Mutations in an antibody Fv against a YybH family protein

The target is a YybH family protein from Nocardiopsis.

Target sequence (residues named without a prefix): MTDPRPVTQWPGGDPAKDAARVAEVIAEREDAFNRGDADLFDRRFTADVVVVNAAGRRFEGWAEIHAYHAARLGSRPPGVHTRLTVLASAFPGPGTAVVHTSQLLTTPDGERTTLGTWTMAERDGEWWICSLQQTAVAPQG

Starting Fv (heavy chain H: and light chain L:, each numbered sequentially): VH: DVQLKQSGPGLVQPSQSLSITCTVSGFSIEKKGIHWVRQSPGKGLEWLGVIWTNGNTRYNAAFISRLTISKDNSKSQVFFKMNSLQANDTGIYYCGRLYSEVEESYWGQGTSVTVSS VL: DIQMTQTTSSLSASLGDRVTISCRASQDVFDLLNWYQQKPDGTVKLLIYYTDKLDSGVPSRFSGSGSGTDYSLTISNLEQEDIATYFCQQDLGVEVTFGGGTKLEIK

Predicted starting complex, target first:
């Protein structure tokens, strides 16, 4: 009665090393956000990245999302910061990652949590973000 | 239900100060910032400033020299004070929560202010 | 500062008409564009947020569209209760700005 369902993790490669590398990319984005550095924040996006934010807006390409991030980070009130936590990562094939995160955003108007699903690709020894989907966590009543 | 109830005078003499109290129910001003907006006759809405959850403020540069926003968390009240009113300050003054991303918007009923010469 | 322009300050239309109100931003606001209704008694309500999303309880005859710097509010099948002034508002910057308003009157 065993279900022969395959697992996500590709049997080749070095998943512990890859997990450490993708976590470094996410930590860099946390640091860049907290410093208000939009260039560093988007450094690891591919040219054709797709981002869907927590409000359901879709951005196509680095140029579009970067213009948005530069404007948003440049105009924010003091005391805005975030903590990104990696919940899980998996490597379904060579040079391919799916990463799940929880983001706590702290602002002068309060805190909110979003969940993130990141699709990442390795190119020439570097990990790049090719898709990022964010989902708002409904506020507790 | 969320409500923002405004109180304050409707008629003000030139050079006097305007004071409006915004009393909030249905949410905590310790968790949400409160904005102030006015509408002058024949003109659009003009953002005046905000008081954030931690009590810090930000003012429209055109008003910073004569505007003070403060609050009392224990009374759920936000206080608006603007000095040196002139005839062109006549209008309707609102407190409210403005929409921001996924947050809902709620406005007070407005305080009609006339500055007569 | 992000300037918001509504070139039409006043508009007259008949009951049942389709009306479109335009709003232009001085820079890309990334769809962070809201529409507010101010009734003659001074009451202000949010109608549309994030360009095209209706706030709770807003009749489906209201719709929003646009991108970049150019945005529109459309009222189909105009009703008497739609007599109001309509304002666009950008939500990109901390210092919020509004359009000059478009006063809608019914013939």
């Amino acid at each position: 009665m065993t279900d022969p369902r395959p697992v996500t993790q590709w049997p080749g490669g070095d998943p512990a090393k890859d997990a450490a590398r993708v976590a470094e990319v996410i930590a860099e984005r946390e640091d860049a956000f907290n410093r208000g550095d939009a260039d560093l924040f988007d450094r690891r996006f591919t040219a054709d990245v797709v981002v869907v934010n927590a409000a359901g807006r879709r951005f196509e390409g680095w140029a579009e999302i970067h213009a948005y991030h530069a404007a948003r980070l440049g105009s924010r009130p003091p005391g805005v910061h975030t903590r990104l936590t990696v919940l899980a990562s998996a490597f379904p094939g060579p040079g391919t990652a799916v990463v799940h995160t929880s983001q706590l955003l702290t602002t002068p108007d309060g805190e909110r949590t979003t969940l993130g699903t990141w699709t990442m690709a390795e190119r020439d020894g570097e990990w790049w973000i090719c898709s990022l989907q964010q989902t708002a966590v409904a506020p507790q009543g | 239900d969320v409500q923002l109830k405004q109180s304050g005078p409707g008629l003000v003499q030139p050079s006097q100060s305007l004071s409006i109290t915004c009393t909030v129910s249905g949410f905590s001003i310790e968790k949400k910032g409160i904005h102030w907006v006015r509408q002058s006759p024949g003109k659009g809405l003009e953002w005046l400033g905000v008081i954030w959850t931690n009590g810090n403020t930000r003012y429209n540069a055109a008003f910073i020299s004569r505007l003070t926003i403060s609050k009392d968390n224990s009374k759920s009240q936000v206080f608006f004070k603007m000095n040196s009113l002139q005839a062109n300050d006549t209008g309707i003054y609102y407190c409210g929560r403005l929409y921001s991303e996924v947050e809902e918007s709620y406005w007070g009923q407005g305080t009609s202010v006339t500055v007569s010469s | 500062d992000i300037q918001m322009t509504q070139t039409t300050s006043s508009l007259s239309a008949s009951l049942g008409d389709r009306v479109t109100i335009s709003c232009r931003a001085s820079q890309d606001v990334f769809d962070l564009l809201n529409w507010y209704q101010q009734k003659p008694d001074g009451t202000v309500k949010l109608l549309i947020y994030y360009t095209d999303k209706l706030d709770s309880g807003v009749p489906s005859r209201f719709s929003g569209s646009g991108s970049g710097t150019d945005y529109s509010l459309t009222i189909s099948n105009l009703e008497q209760e739609d007599i109001a002034t309509y304002f666009c508002q950008q939500d990109l910057g901390v210092e919020v700005t509004f359009g000059g308003g478009t006063k809608l009157e019914i013939k």

All structures and effects on binding here are a model's predictions, best read as plausible guesses, and none has been measured.

Candidate 1. L:p.Leu92Tyr + L:p.Gly93Trp, in CDR-L3, is predicted to bind much more weakly than the starting design. L:Leu92 rests against helix residues Ala71 and Arg72, its backbone hydrogen-bonding to Arg72 and Ser75, while L:Gly93 only grazes Ser75. The mutant cannot be placed reliably on the target. Two large rings may crowd this spot, though neither can be blamed individually.

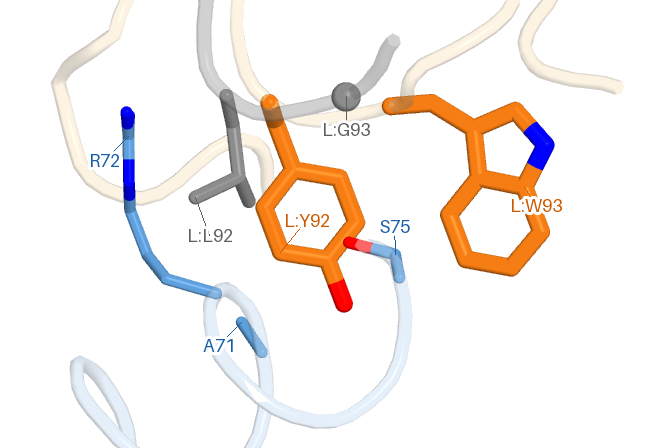
L:p.Leu92Tyr + L:p.Gly93Trp beside Ala71, Arg72 and Ser75, with old side chains gray, new ones orange and target residues blue. Each close-up shows one of several predicted models, with close polar atoms joined by dashes; the discussion ignores those that don't recur across predictions.

Candidate 2. With H:p.Thr53Asn, in CDR-H2, the Fv is predicted to bind more tightly. Like threonine, asparagine touches Pro108 and hydrogen-bonds to its backbone, but a backbone-to-backbone bond there and a contact with Asp109 are lost. Meanwhile H:Val102 gains contact with Thr107, Asp109 and Gly110, so the benefit may come from a better seating of this target loop. This becomes the working design.

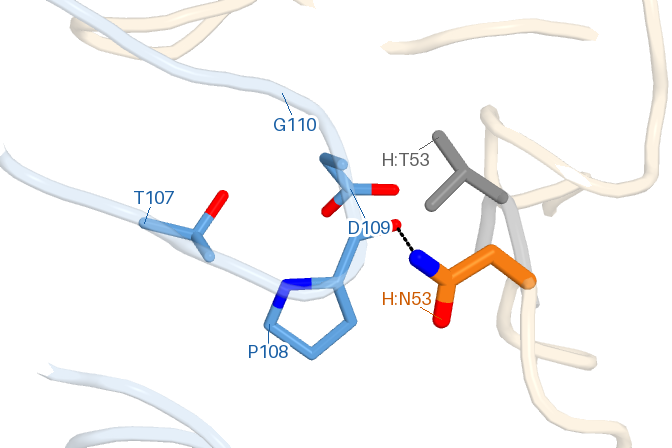
H:p.Thr53Asn with Thr107, Pro108, Asp109 and Gly110.

Candidate 3. H:p.Lys32His + L:p.Leu32Phe, one mutation in each chain's first CDR, is predicted to bind more weakly and is dropped. Histidine hydrogen-bonds to the Asp109 backbone, which lies in a loop that lysine only skims. Phenylalanine keeps leucine's contact with Arg72 and adds Tyr68. However, H:Trp52 loses Pro78 and L:Lys53 loses its bond to the Ala55 backbone. These losses may outweigh the gains, but the two mutations' effects cannot be separated.

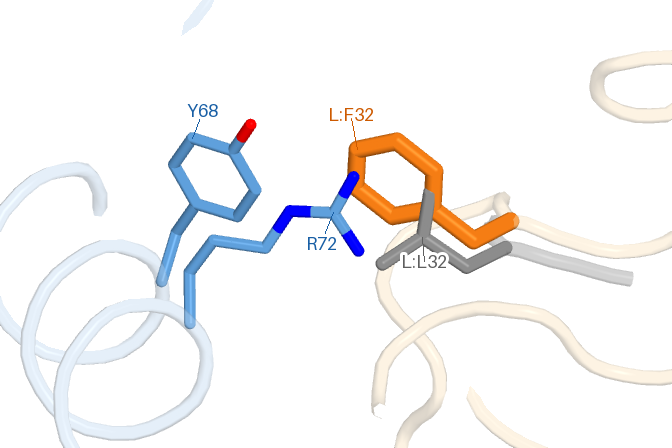
L:p.Leu32Phe with Tyr68 and Arg72.

Candidate 4. H:p.Ser100Thr, in CDR-H3, leaves predicted binding about the same. Serine has no lasting contact with the target, whereas threonine, one methyl group larger, reaches Asp109, and H:Val102 picks up Arg112. These additions seem to count for little, and serine stays.

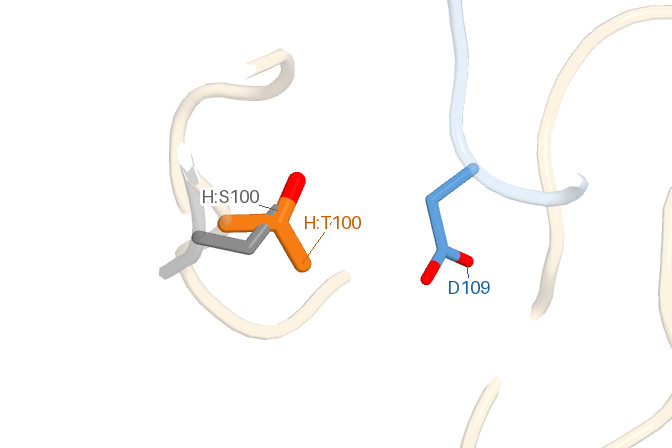
H:p.Ser100Thr with Asp109.

Candidate 5. After L:p.Tyr50Lys, in CDR-L2, the Fv is predicted to bind far more weakly. Tyrosine hydrogen-bonds to Asn53 and lies against Ala55 and Arg57; with lysine, the model finds no trustworthy arrangement of the complex. Losing the ring and bringing a positive charge near Arg57 are both plausible causes. Tyrosine is retained.

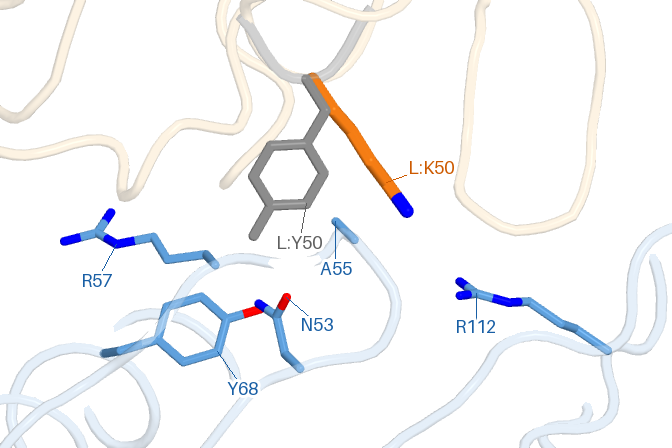
L:p.Tyr50Lys with Asn53, Ala55, Arg57, Tyr68 and Arg112.

Candidate 6. L:p.Leu32Tyr, in CDR-L1, is predicted to bind about as tightly as the working design. Leucine touches only Arg72, while tyrosine touches and hydrogen-bonds to both Tyr68 and Arg72. In exchange, L:Tyr50 loses its packing against Arg57, L:Lys53 its bond to Ala55, and H:Val102 its contact with Glu111. The Ala55 bond also disappears in candidate 3, suggesting that a ring here gains contacts at its neighbors' expense. Leucine remains.

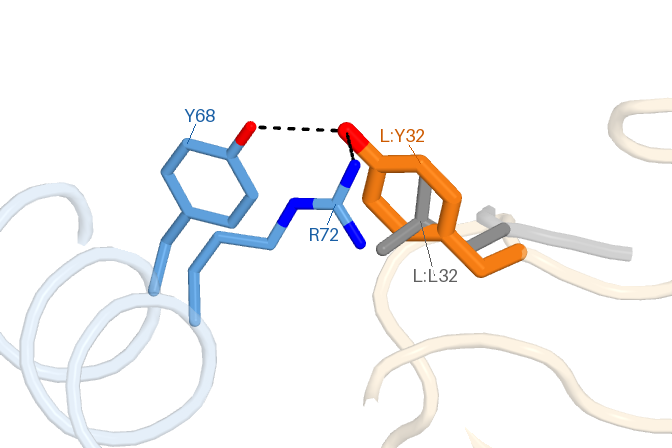
L:p.Leu32Tyr with Tyr68 and Arg72.

Candidate 7. The CDR-H3 mutation H:p.Val102Gly yields an Fv predicted to bind more weakly, and is set aside. Valine lies against Thr107, Asp109, Gly110 and Glu111, whereas glycine holds no consistent contact. An unfavorable approach of H:Glu103 to Asp109 also disappears, apparently without compensating. Valine probably supplies useful packing, and glycine may also loosen the CDR.

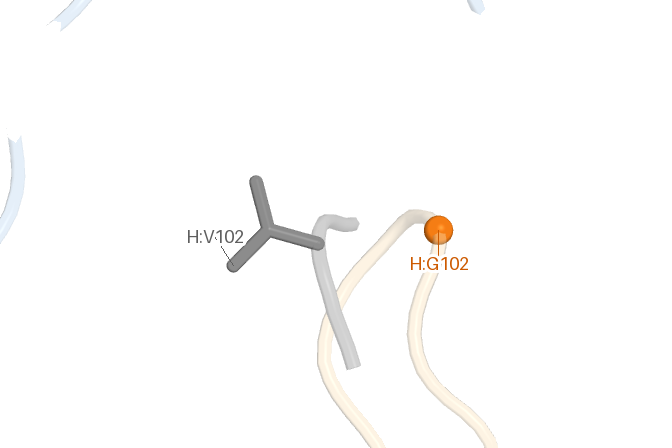
H:p.Val102Gly, with the old binder laid onto the new pose and no target residue close enough to be drawn.

Candidate 8. H:p.Lys32Trp, in CDR-H1, is predicted to bind more weakly, so the working design stands. Lysine brushes Pro108, Asp109 and Gly110, and tryptophan, for all its size, only brushes Asp109. H:Val102 also loses Thr107, Asp109 and Gly110, the contacts gained in candidate 2. The bulky ring may disturb how the heavy chain meets this loop.

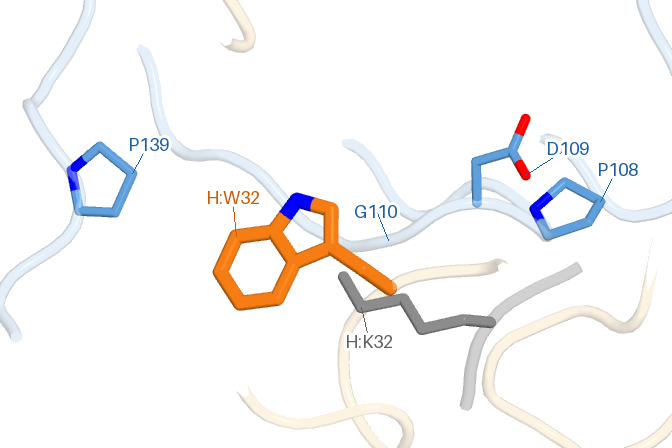
H:p.Lys32Trp with Pro108, Asp109, Gly110 and Pro139.

Candidate 9. For L:p.Val94Gln, in CDR-L3, predicted binding is essentially unchanged. Both residues lie against Arg76 and Pro77, and glutamine adds a backbone-to-backbone hydrogen bond with Ser75. The position seems to accept a longer, polar side chain without profiting from it, and valine is kept.

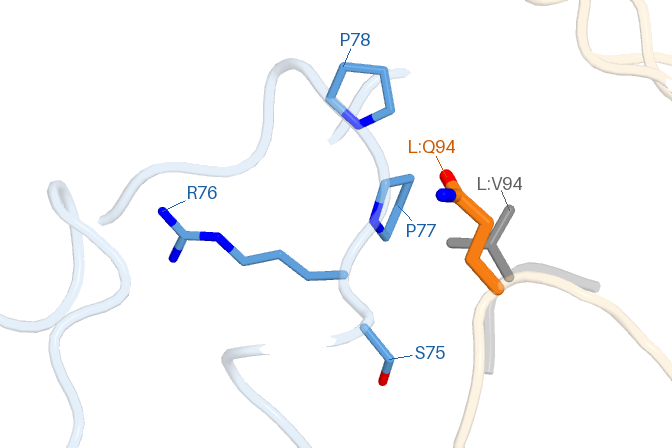
L:p.Val94Gln with Ser75, Arg76, Pro77 and Pro78.

Candidate 10. Carrying H:p.Glu101Arg in CDR-H3, the Fv is predicted to bind much more weakly. Glutamate forms a salt bridge with Arg72 and touches Leu105, and the mutant has no dependable modelled complex. A long, positive side chain near Arg72 and Arg112 is likely to be repelled or crowded. The mutation is discarded.

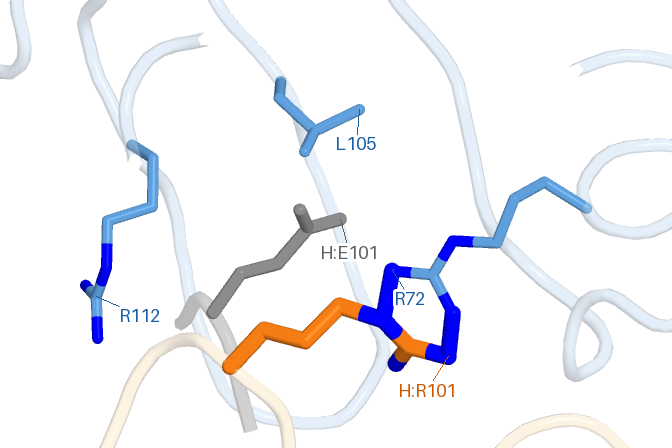
H:p.Glu101Arg with Arg72, Leu105 and Arg112.

Candidate 11. H:p.Lys32His + L:p.Gly93Ile, in CDR-H1 and CDR-L3, is predicted to bind more tightly. Histidine makes only marginal contact with Asp109, much like lysine. Isoleucine settles against Ser75, which glycine scarcely reaches, and both the L:Val94 backbone and L:Glu95 gain hydrogen bonds to that serine. H:Asn56 gains Pro78, while H:Val102 loses Glu111. Most new contacts center on Ser75, but this comparison cannot divide the credit. Both mutations enter the working design.

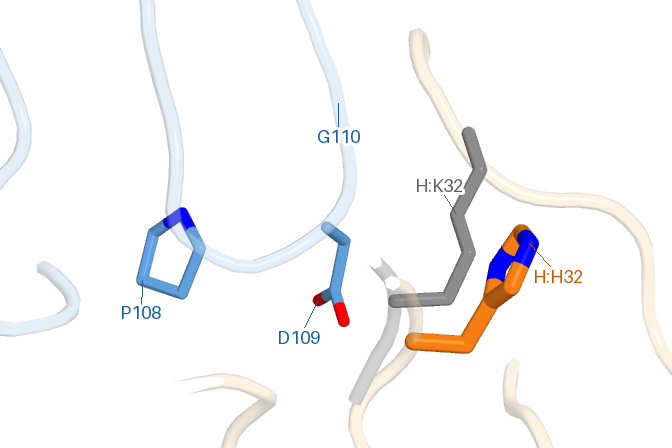
H:p.Lys32His with Pro108, Asp109 and Gly110.

Candidate 12. With L:p.Ile93Ser, the Fv is predicted to bind more weakly. Serine, like the original glycine, hardly meets Ser75. Backbone hydrogen bonds to Ser75 rearrange and H:Val102 regains Glu111, but L:Val94 loses Arg76 and H:Asn56 loses Pro78. Because H:His32 is present in both designs, this comparison shows that isoleucine itself contributes, probably by filling space beside Ser75. It stays.

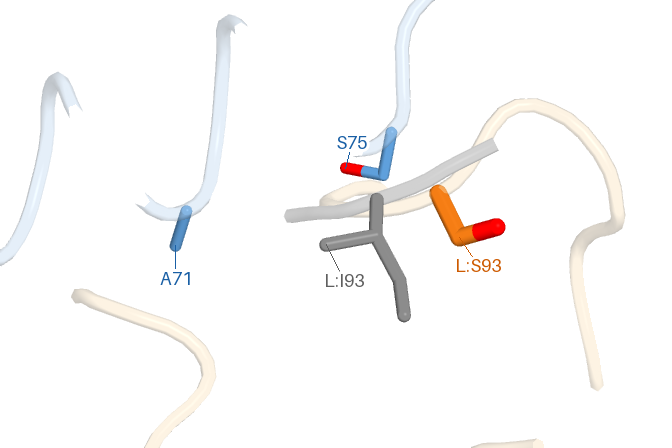
L:p.Ile93Ser with Ala71 and Ser75.

Candidate 13. H:p.Lys31Trp + L:p.Phe30Ile, in CDR-H1 and CDR-L1, is predicted to bind far more weakly and is not kept. H:Lys31 only skirts Pro108 and Asp109, whereas L:Phe30 nestles against Phe59, Ala67 and Tyr68. No convincing complex emerges for the mutant. Isoleucine may cover that hydrophobic patch poorly, tryptophan may crowd the loop, or both.

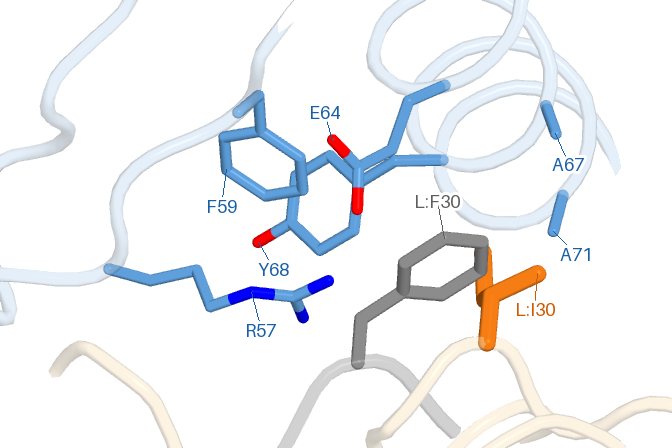
L:p.Phe30Ile with Arg57, Phe59, Glu64, Ala67, Tyr68 and Ala71.

Candidate 14. H:p.Glu101Ser, in CDR-H3, makes no appreciable difference to predicted binding. In the working design, glutamate forms salt bridges with both Arg72 and Arg112, while serine only grazes Arg112. Those bridges thus seem to add little overall, perhaps because pairing charges means stripping water from them. Candidate 10 is therefore better explained by the arrival of arginine than by the loss of glutamate. The working design keeps glutamate.

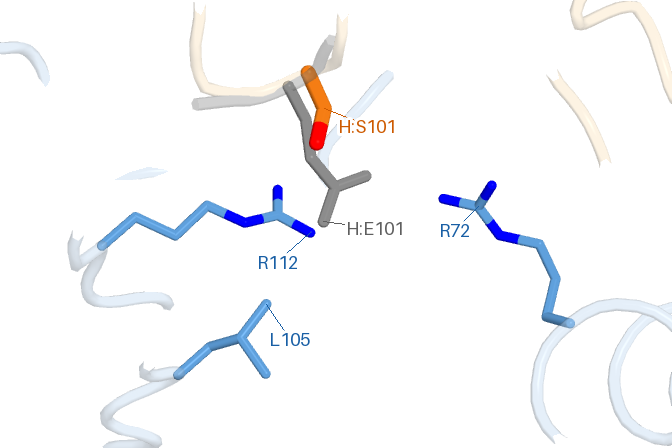
H:p.Glu101Ser with Arg72, Leu105 and Arg112.

Candidate 15. H:p.Gly33Ser, in CDR-H1, is predicted to bind more tightly. Serine preserves glycine's backbone hydrogen bond to Asp109 and adds another through its side chain, although H:Asn56 loses Pro78. A small hydroxyl group suits an aspartate partner, and this extra bond is the likely source of the gain. The mutation joins the working design.

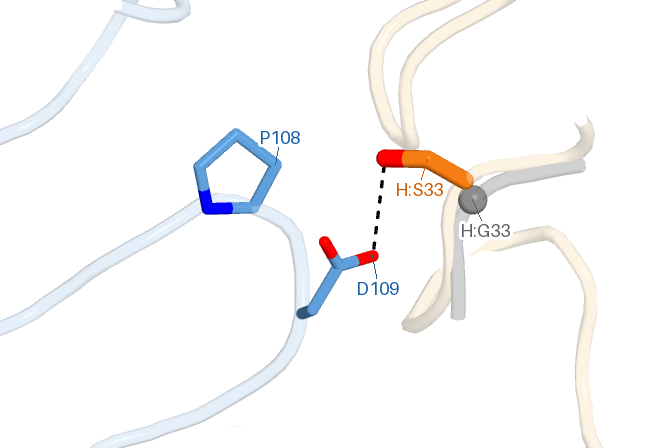
H:p.Gly33Ser with Pro108 and Asp109.

Candidate 16. With L:p.Phe30Glu alone, in CDR-L1, the Fv is predicted to bind much more weakly. The ring that covers Phe59, Ala67 and Tyr68 is gone, and the mutant's position on the target is uncertain. A carboxylate is a poor match for this hydrophobic patch and may also be repelled by nearby Glu64. Phenylalanine is retained.

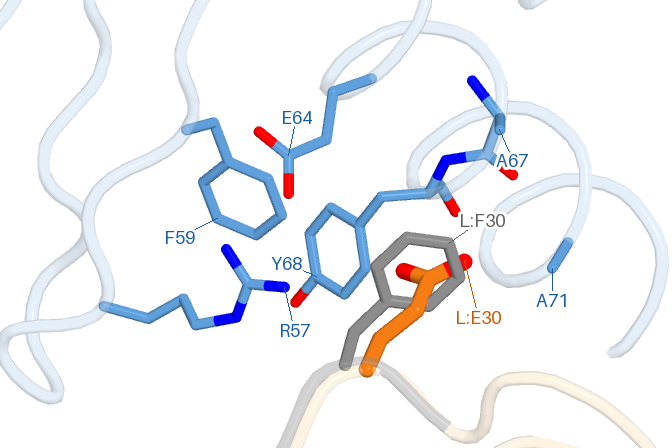
L:p.Phe30Glu, laid onto the earlier design's pose, with Arg57, Phe59, Glu64, Ala67, Tyr68 and Ala71.

The best design overall is candidate 15, which carries H:p.Lys32His + H:p.Gly33Ser + H:p.Thr53Asn + L:p.Gly93Ile. Its interface is modelled with confidence, and it is predicted to bind much more tightly than the starting design.

Final Fv: VH: DVQLKQSGPGLVQPSQSLSITCTVSGFSIEKHSIHWVRQSPGKGLEWLGVIWNNGNTRYNAAFISRLTISKDNSKSQVFFKMNSLQANDTGIYYCGRLYSEVEESYWGQGTSVTVSS VL: DIQMTQTTSSLSASLGDRVTISCRASQDVFDLLNWYQQKPDGTVKLLIYYTDKLDSGVPSRFSGSGSGTDYSLTISNLEQEDIATYFCQQDLIVEVTFGGGTKLEIK

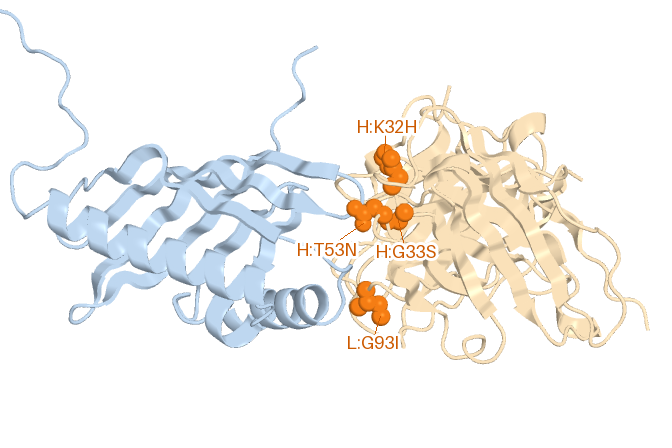
The whole final complex, with the target pale blue, the binder pale orange and side chains that differ from the start shown as orange spheres.

Around the target's Pro108 and Asp109, the predictions favor modestly sized side chains: a hydrogen-bonding serine at H:33, asparagine at H:53 and valine for packing at H:102. H:Trp52, never varied, covers the nearby prolines. On the light chain, they favor an aromatic ring at L:30 against Phe59, Ala67 and Tyr68, tyrosine at L:50 beside Ala55, and a branched hydrophobic residue at L:93 against Ser75. L:Leu92 against the helix and the salt bridge from L:Asp31 to Arg57 also persist, though neither is tested alone.

The predictions disfavor positive charge at H:101 or L:50, both near target arginines, as well as glutamate at L:30, glycine at H:102, tryptophan at H:32 and paired large rings at L:92 and L:93. Serine at H:101, threonine at H:100, tyrosine at L:32 and glutamine at L:94 are tolerated without predicted benefit. A new contact is therefore worth judging together with what it changes elsewhere in the interface.